The binder covers a largely helical face of its target, a ribbon-helix-helix domain-containing protein from Rhodobacterales. This surface combines small and hydrophobic side chains with several arginines and an acidic stretch that runs from a helix into a loop.

Target sequence: MTQVPPVPAGRPVKHSLSLRGHRTSVSLEAEFWTAFRALAARRNLALNALAAQIDVRRGDVGLASAIRVAVLADLLDRVEDAGSSDRPPSPVEDFGTDR

The binder is a 126-residue nanobody, numbered sequentially rather than by an antibody scheme.

Starting sequence: QVQLVESGGGLVQAGDSLRLSCAASGRTSSLYSVAWFRQAPGKEREFVAAISWLWEFPYYADSVRGRFTISKDNAKNTVNLRMNSLKSEDTAIYYCAARPLERVGRITRARLYAYWGQGTQVTVSS

This is the structural model for those sequences.
């Protein structure tokens, strides 16, 4: 039985960010604004400070896209892996694709 | 194809500070995170801190939050752990470990880390 995916988020919402003295407009879906603010709070950073950190590291990727990817990357670091133990692994035997 | 070399361990007094470094070489563009784990005598290896490779987001075990700071020096491909307000319970062998991109899961899980250094001893005397 196939699960139905959630209904897509609404239209992107535009907000201004201040990056090292320059104002920049960024459009993100409401869910991403929520996650972006939560990420800043978890890092004890002002939102503009987090945005500036992402801006420095984004390379040629647009800022909105970089924010979405940074939010996703942080959430993936918090996802529990299935059936795993906290015990130190045997390095060779714990590698490869998910089993 | 990633090599990790730790440095900076030693003997210090309680309350002192110490800085560990982990130099990463090889195919470091394939890394997702670098972490410090530690193992005290007679205890299981435990997570200390991690930093995401691209975004440099720090993660800390509760026992070290506020005392330890993890950071990355992009010019030298090193990950540093500055340890302040050291306590006797911080005594352990400290290991640097690196997680490749294909391993998804909680950043604190040692089994996700494919590359490991040899370890550096930190001893905190009271």
């Amino acid at each position: 039985m196939t699960q139905v995916p959630p209904v897509p988020a609404g239209r992107p919402v535009k907000h201004s960010l201040s990056l090292r003295g320059h104002r920049t407009s960024v459009s993100l879906e409401a869910e991403f604004w929520t996650a972006f603010r939560a990420l800043a709070a978890r890092r004890n950073l002002a939102l503009n400070a987090l945005a500036a950190q992402i801006d420095v590291r984004r390379g040629d990727v647009g800022l909105a896209s970089a924010i979405r990817v940074a939010v996703l990357a942080d959430l993936l670091d918090r996802v529990e892996d299935a059936g795993s133990s906290d015990r130190p692994p045997s390095p060779v035997e714990d590698f490869g694709t998910d089993r | 194809q990633v090599q990790l070399v730790e440095s900076g361990g030693g003997l210090v007094q309680a309350g002192d500070s110490l800085r560990l470094s982990c130099a990463a070489s090889g195919r470091t563009s394939s890394l997702y995170s670098v972490a410090w784990f530690r193992q005290a005598p007679g205890k299981e290896r435990e997570f200390v801190a991690a930093i995401s490779w691209l975004w440099e987001f720090p993660y800390y075990a509760d026992s070290v939050r506020g005392r330890f700071t993890i950071s990355k020096d992009n010019a030298k491909n090193t990950v540093n752990l500055r340890m302040n307000s050291l306590k006797s319970e911080d005594t352990a062998i400290y290991y640097c470990a690196a997680r490749p991109l294909e391993r998804v899961g909680r950043i604190t899980r040692a089994r996700l880390y494919a590359y490991w250094g040899q370890g550096t001893q930190v001893t905190v005397s009271s």

All structures and outcomes here come from a prediction model, not from measurement, and real binding may differ. Each step applies changes to the baseline, the best design so far. Changed residues always belong to the binder, and the residues they contact belong to the target.

## Step 1: E56D, L112Y

In CDR2, E56 packs against the target's R57 and forms a salt bridge with it. L112 in CDR3 has no steady contact. Is the E56D, L112Y variant worth synthesizing for tighter binding?

Prediction: No, it probably binds worse, and the baseline stays. The model cannot place it confidently. Aspartate keeps the charge but may be too short to reach R57, though L112Y could also be responsible.

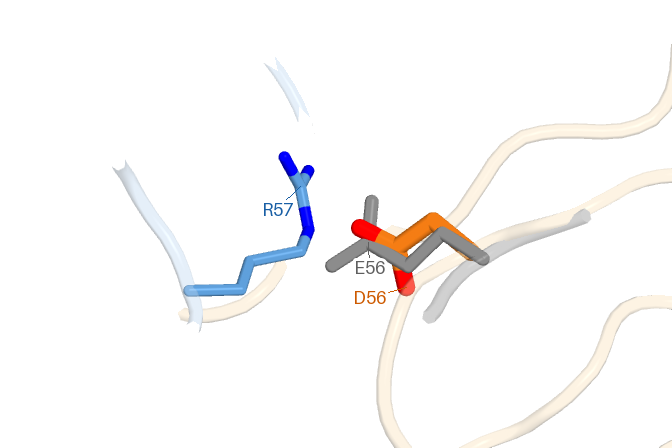
E56D beside target R57, with the variant laid onto the earlier pose; the old side chain is gray, the new one orange and the target's residues blue. The close-ups each come from a single predicted structure, whose polar contacts are dashed; the discussion ignores those that don't recur across predictions.

## Step 2: S52N, V104I

S52 in CDR2 has no steady contact, and V104 in CDR3 grazes the target's L76. What is the verdict on S52N with V104I?

Prediction: Beneficial, and both changes enter the baseline. N52 hydrogen-bonds to D77, while I104 still only grazes L76. The pose shifts, and binder R111 leaves target D94. Asparagine's longer reach may explain the gain, but the two changes are not separated.

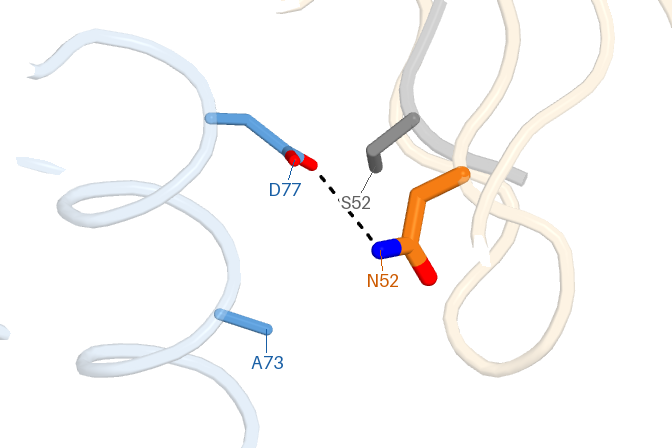
S52N with target A73 and D77.

## Step 3: E56Y, R99Y

E56 pairs with the target's R57, and R99 in CDR3 forms a salt bridge with D77. Is binding tighter or looser after E56Y and R99Y?

Prediction: Much looser, with no reliable pose, so neither is kept. Neutral tyrosines cannot form either salt bridge, which probably costs the binder anchors in both loops.

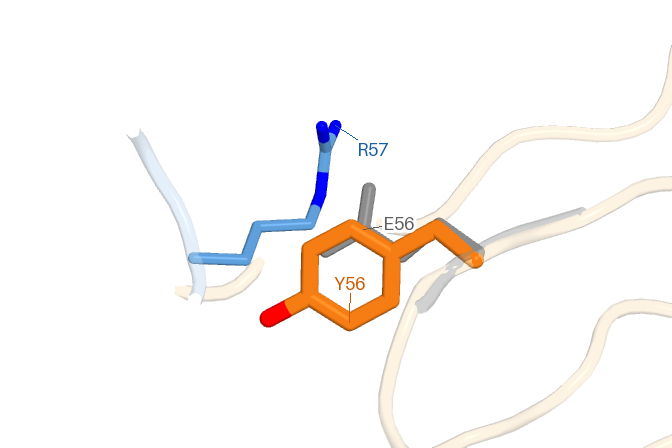
E56Y near target R57, with the variant laid onto the earlier pose.

## Step 4: G105L

G105 in CDR3 lies in light contact with the target's L76, D77 and V79. Does G105L make the binder less effective?

Prediction: Yes, far less effective, and glycine stays. No convincing complex emerges. The loop may have no room for a side chain here, or may need a backbone shape that glycine adopts most easily.

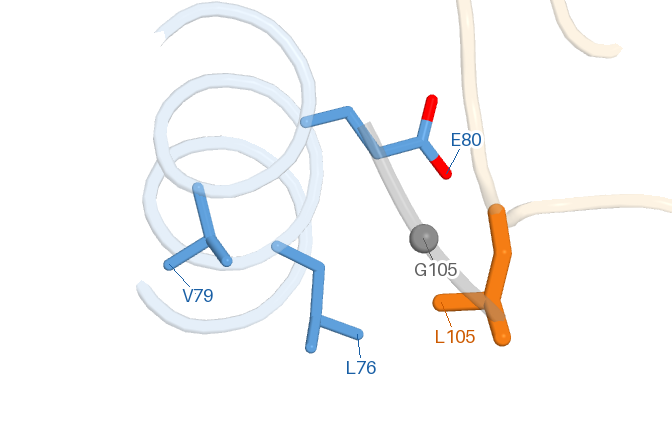
G105L with target L76, V79 and E80.

## Step 5: W55F

W55 in CDR2 rests on the target's I54, R57, A66, V69 and A70. Does W55F favour or disfavour binding?

Prediction: It disfavours binding and is dropped. The binder's placement becomes uncertain. Phenylalanine is still aromatic, but its smaller ring probably covers too little of this mostly hydrophobic patch.

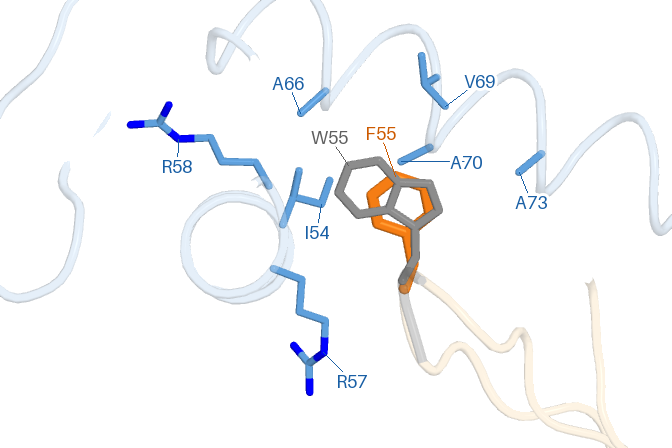
W55F among target I54, R57, R58, A66, V69, A70 and A73.

## Step 6: E56K, G105D

E56 holds its salt bridge to the target's R57, and G105 skims L76, D77 and V79. Is a variant with E56K and G105D worth making?

Prediction: No, it probably binds far worse, and the baseline stands. The model finds no dependable pose. Lysine would face a like charge in R57, while aspartate adds both a side chain and a negative charge near D77. Either could be harmful.

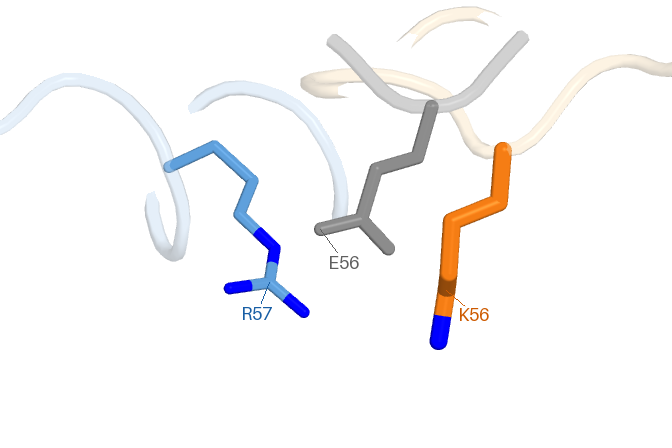
E56K beside target R57.

## Step 7: L54R

L54 in CDR2 only brushes the target's R57. What is the verdict on L54R?

Prediction: Beneficial, and R54 joins the baseline. It hydrogen-bonds to the backbone of target R58. As the pose shifts, binder W55 gains packing on R58 and binder R109 loses packing on D81. Despite the positive charges nearby, arginine probably suits this spot because it can reach a backbone carbonyl and donate a hydrogen bond, which leucine's side chain cannot.

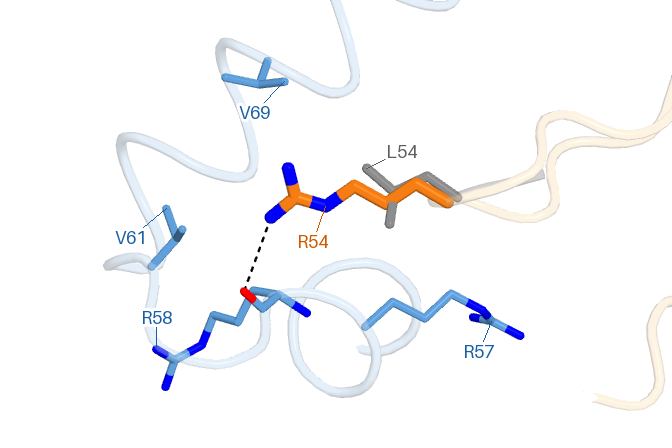
L54R with target R57, R58, V61 and V69.

## Step 8: F57W, R109I, R111M

F57 in CDR2 nestles against the target's L39, R43, L50, A70 and D74. In CDR3, R109 forms a salt bridge with E80, and R111 grazes R87. Tighter or looser after F57W, R109I and R111M?

Prediction: Much looser, without a trustworthy pose, and all three are discarded. Tryptophan may fit the F57 site poorly, and losing two arginines may reduce attraction to the acidic loop.

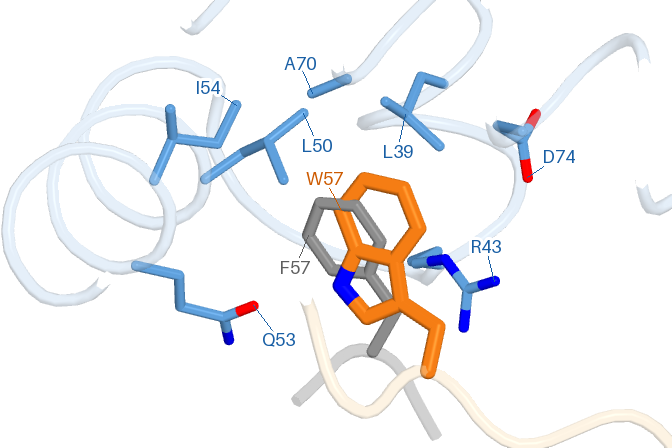
F57W among target L39, R43, L50, Q53, I54, A70 and D74.

## Step 9: N52R, G105P

In the present baseline, N52 only lightly touches the target's A73 and D77, as G105 does L76, D77 and V79. Do N52R and G105P make the binder less effective?

Prediction: Yes, much less, so the baseline is unchanged. The complex is not confidently modelled. Proline restricts the backbone where glycine leaves it free, and arginine may be too bulky at position 52.

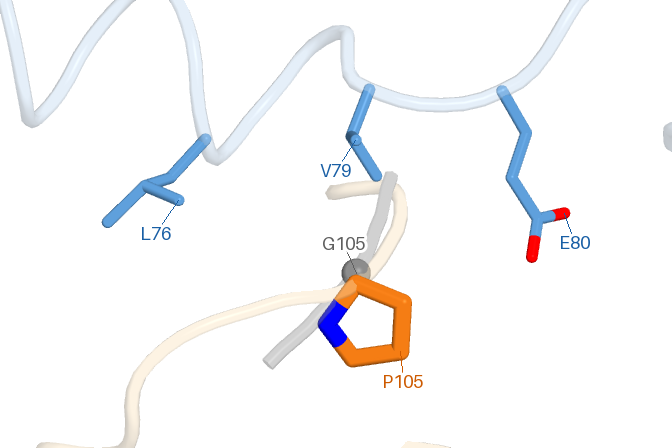
G105P near target L76, V79 and E80, with the variant laid onto the earlier pose.

## Step 10: N52V, R106E, R111N

N52 grazes the target's A73 and D77, R106 in CDR3 skims the stretch from L76 to E80, and R111 brushes R87. Do N52V, R106E and R111N favour or disfavour binding?

Prediction: They strongly disfavour it, and none is kept. No clear pose results. Glutamate near D77 and E80 plausibly causes repulsion, although valine's lack of a polar group or the loss of R111 may contribute.

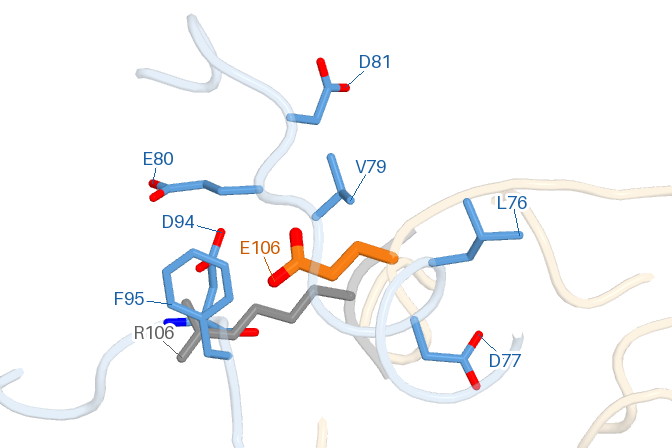
R106E with target L76, D77, V79, E80, D81, D94 and F95.

## Step 11: F57I, G105A

F57 sits against the target's L39, R43, L50, A70 and D74, and G105 lies close to L76, D77 and V79. Would F57I with G105A be worth synthesizing?

Prediction: No, it probably binds far worse and is set aside. The model cannot settle on a placement. Isoleucine lacks the flat ring, and even a methyl group may be too much at position 105, but the pair cannot show which matters.

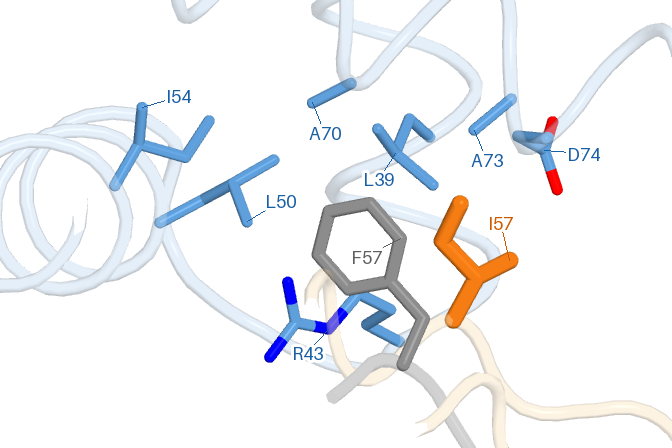
F57I among target L39, R43, L50, I54, A70, A73 and D74.

## Step 12: L101K, T108S

Neither L101 nor T108, both in CDR3, makes steady contact with the target. What is the verdict on L101K with T108S?

Prediction: Beneficial, and both are carried forward. Neither new residue makes steady contact either, although binder N52 regains its hydrogen bond to D77. Any effect seems indirect, and the contacts at the changed positions do not explain it.

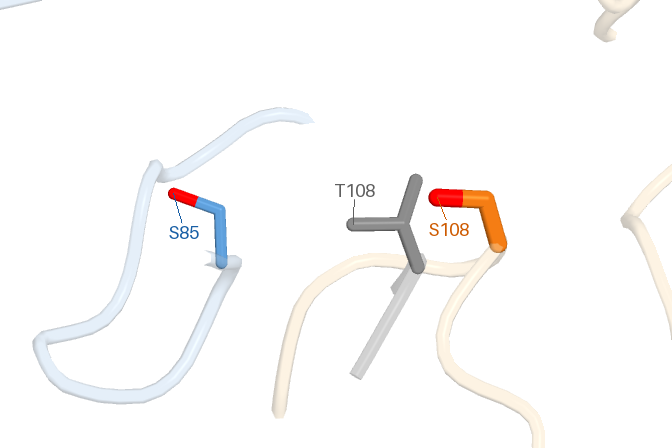
T108S with target S85.

## Step 13: P58Y, R106H, R109Y

The backbone of P58 in CDR2 hydrogen-bonds to the target's R43. R106 and R109 now form salt bridges with E80 and D81, respectively. Tighter or looser after P58Y, R106H and R109Y?

Prediction: Tighter, and all three enter the baseline. Y58 only grazes R43. H106 packs on D77, R78 and V79 and makes a backbone-to-backbone hydrogen bond with V79. Y109 lies against E80 and D81 and hydrogen-bonds to the D81 backbone.

In the shifted pose, binder Y59 gains a hydrogen bond to D77, and binder R111 a salt bridge with D81. Close packing and backbone bonds may outweigh the lost charge pairs, though no single change can be credited.

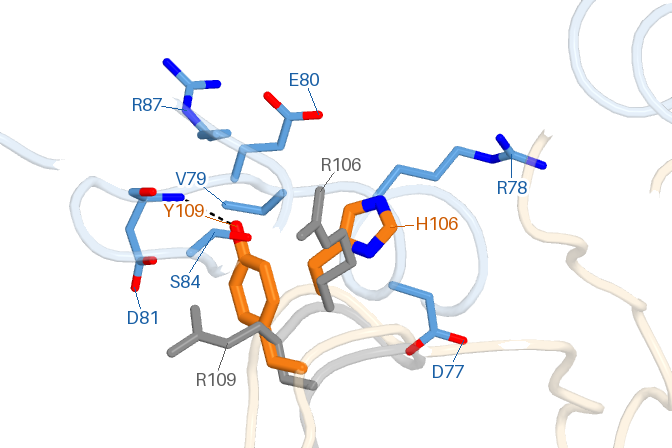
R106H and R109Y with target D77, R78, V79, E80, D81, S84 and R87.

## Step 14: R99H, I104L, H106W

R99 pairs with the target's D77, I104 grazes L76, and H106 lies along D77 to V79. Do R99H, I104L and H106W make the binder less effective?

Prediction: Yes, far less, and the baseline holds. H99 has no steady contact, and L104 packs on L76. W106 packs on L76, V79 and P89, with its backbone bond now going to L76. The pose shifts, and binder I107, Y109 and R111 lose their bonds to D77 or D81. The added hydrophobic contact apparently cannot replace this polar network.

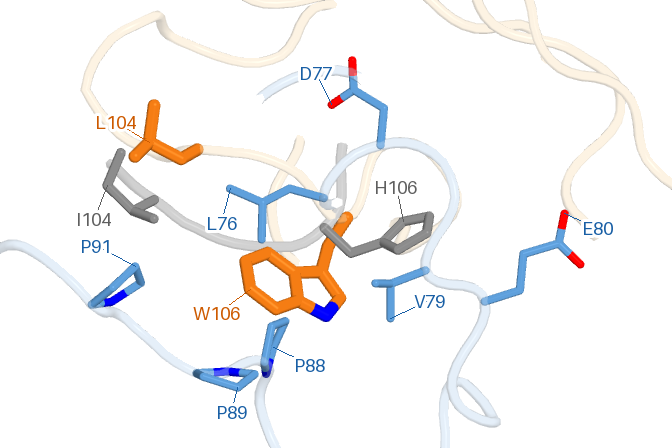
H106W and I104L with target L76, D77, V79, E80, P88, P89 and P91.

## Step 15: R54L, W55F, Y109R

R54 bonds to the target's R58 backbone. W55 covers its hydrophobic patch and makes a backbone hydrogen bond to Q53, while Y109 rests on E80 and D81. Do R54L, W55F and Y109R favour or disfavour binding?

Prediction: They strongly disfavour it and are not adopted. The pose moves, L54 merely brushes R57, and F55 retains only I54, V69 and A70. R109 forms salt bridges with E80 and D81, but these seem not to offset the losses. The CDR2 results agree with steps 5 and 7.

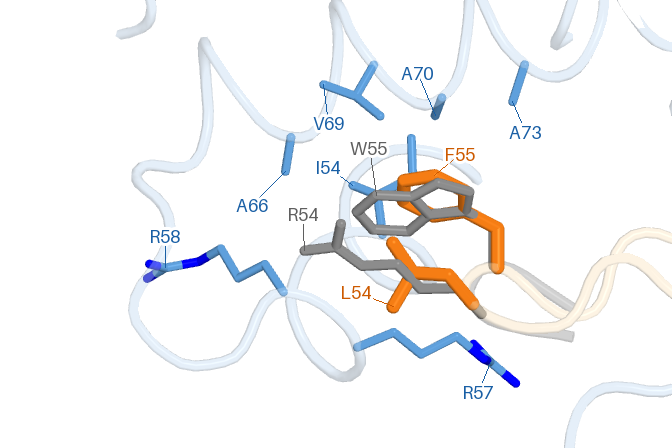
W55F and R54L with target I54, R57, R58, A66, V69, A70 and A73.

## Step 16: H106R, I107V

H106 packs along the target's D77 to V79 and bonds to the V79 backbone. Its neighbour I107 packs on D77 and bonds to it backbone to backbone. Is H106R with I107V worth making?

Prediction: No, it probably binds far worse, so the baseline remains. In a shifted pose, V107 keeps the same contacts, while R106 exchanges histidine's for a salt bridge with E80. That exchange is the likelier cost, though the smaller valine may add to it.

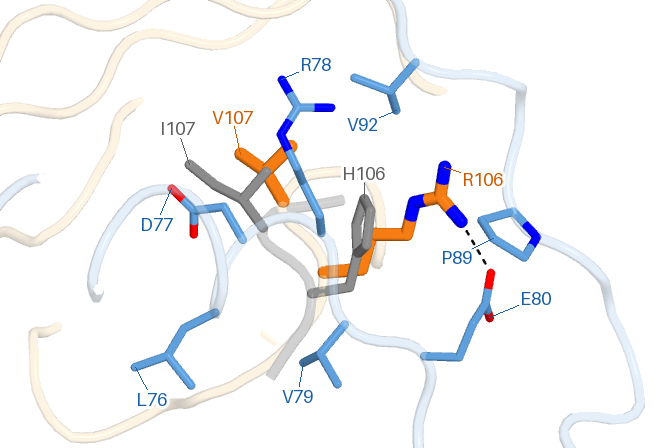
H106R and I107V with target L76, D77, R78, V79, E80, P89 and V92.

## Step 17: H106R, Y109R

H106 and Y109 lie along the target from D77 to D81, each bonded to its backbone. What is the verdict on H106R with Y109R?

Prediction: Detrimental, and both rings stay. R106 hydrogen-bonds to the backbones of R78 and S90, and R109 packs on D81 and forms a salt bridge with it. Binder Y59 loses its bond to D77, and binder R111 its bridge to D81. Since Y58 is still present, the ring pair appears to help in its own right.

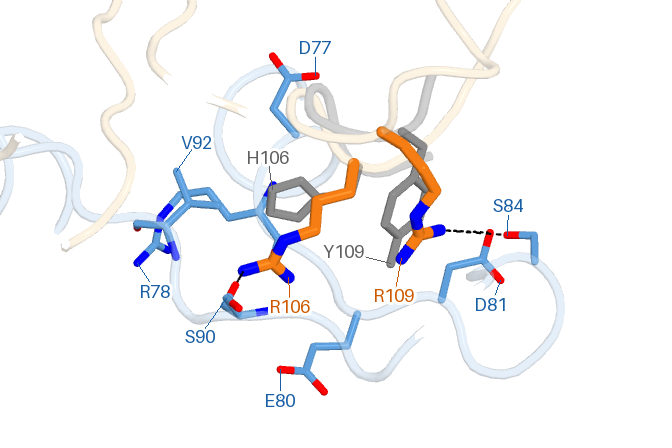
H106R and Y109R with target D77, R78, E80, D81, S84, S90 and V92.

## Step 18: F57W, S108I

F57 contacts the target's L39, R43, L50, A70 and D74, while S108 has no steady partner. Tighter or looser after F57W and S108I?

Prediction: Much looser, and neither is retained. W57 gives up R43, gains I54 and hydrogen-bonds to the A70 backbone. I108 has no steady contact, and binder H106 gains a bond to the D77 backbone. These contacts do not explain so large a drop; a strained tryptophan or an altered CDR3 shape is possible.

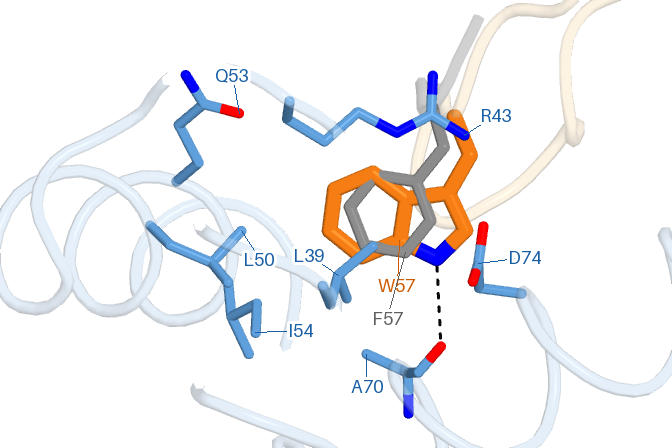
F57W with target L39, R43, L50, Q53, I54, A70 and D74.

## Step 19: R54D, I107N

R54 bonds to the target's R58 backbone, and I107 packs on D77 and bonds to its backbone. Do R54D and I107N make the binder less effective?

Prediction: Yes, far less, with no credible pose, and both are dropped. Aspartate's short, charged side chain cannot donate arginine's hydrogen bond, and asparagine may pack less well than isoleucine.

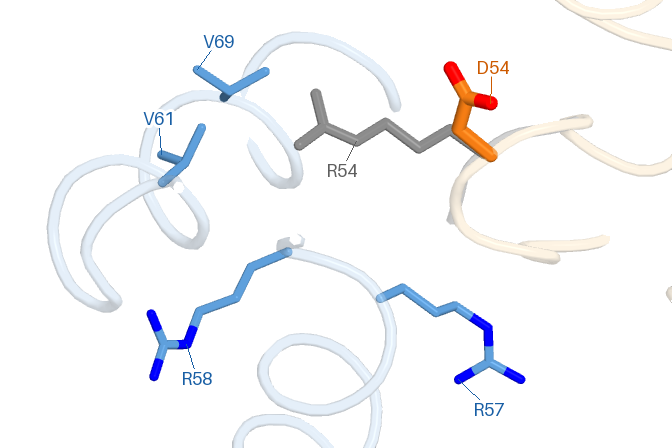
R54D near target R57, R58, V61 and V69, with the variant laid onto the earlier pose.

## The resulting design

The best design is the one from step 13, carrying S52N, L54R, P58Y, L101K, V104I, R106H, T108S and R109Y. It is predicted to bind far better than the starting nanobody, with moderate confidence in the modelled interface.

Final sequence: QVQLVESGGGLVQAGDSLRLSCAASGRTSSLYSVAWFRQAPGKEREFVAAINWRWEFYYYADSVRGRFTISKDNAKNTVNLRMNSLKSEDTAIYYCAARPKERIGHISYARLYAYWGQGTQVTVSS

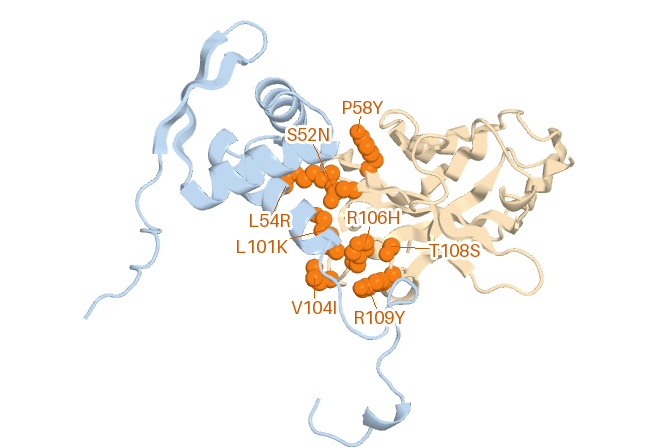
The whole final complex, with the target pale blue, the binder pale orange and side chains that differ from the start as orange spheres.

## What does this target want from a binder?

In CDR2, the predictions favour tryptophan at 55 over the target's I54, A66, V69 and A70, and phenylalanine at 57 against L39, R43 and L50. Beside them, they favour glutamate at 56 for target R57 and a long hydrogen-bond donor, arginine, at 54 for the R58 backbone.

Target D77 is a hub, contacted by binder Y32 in CDR1, Y59, R99, H106 and I107. Along the acidic loop, the model prefers histidine at 106 and tyrosine at 109, which pack closely and bond to the backbone, with R111 pairing with D81.

The predictions argue against shrinking W55 or replacing G105. They also caution against changing E56, F57 or R99, or adding negative charge to CDR3, although those changes appear only in combinations. Extra salt bridges are not expected to help when they displace close packing and backbone hydrogen bonds.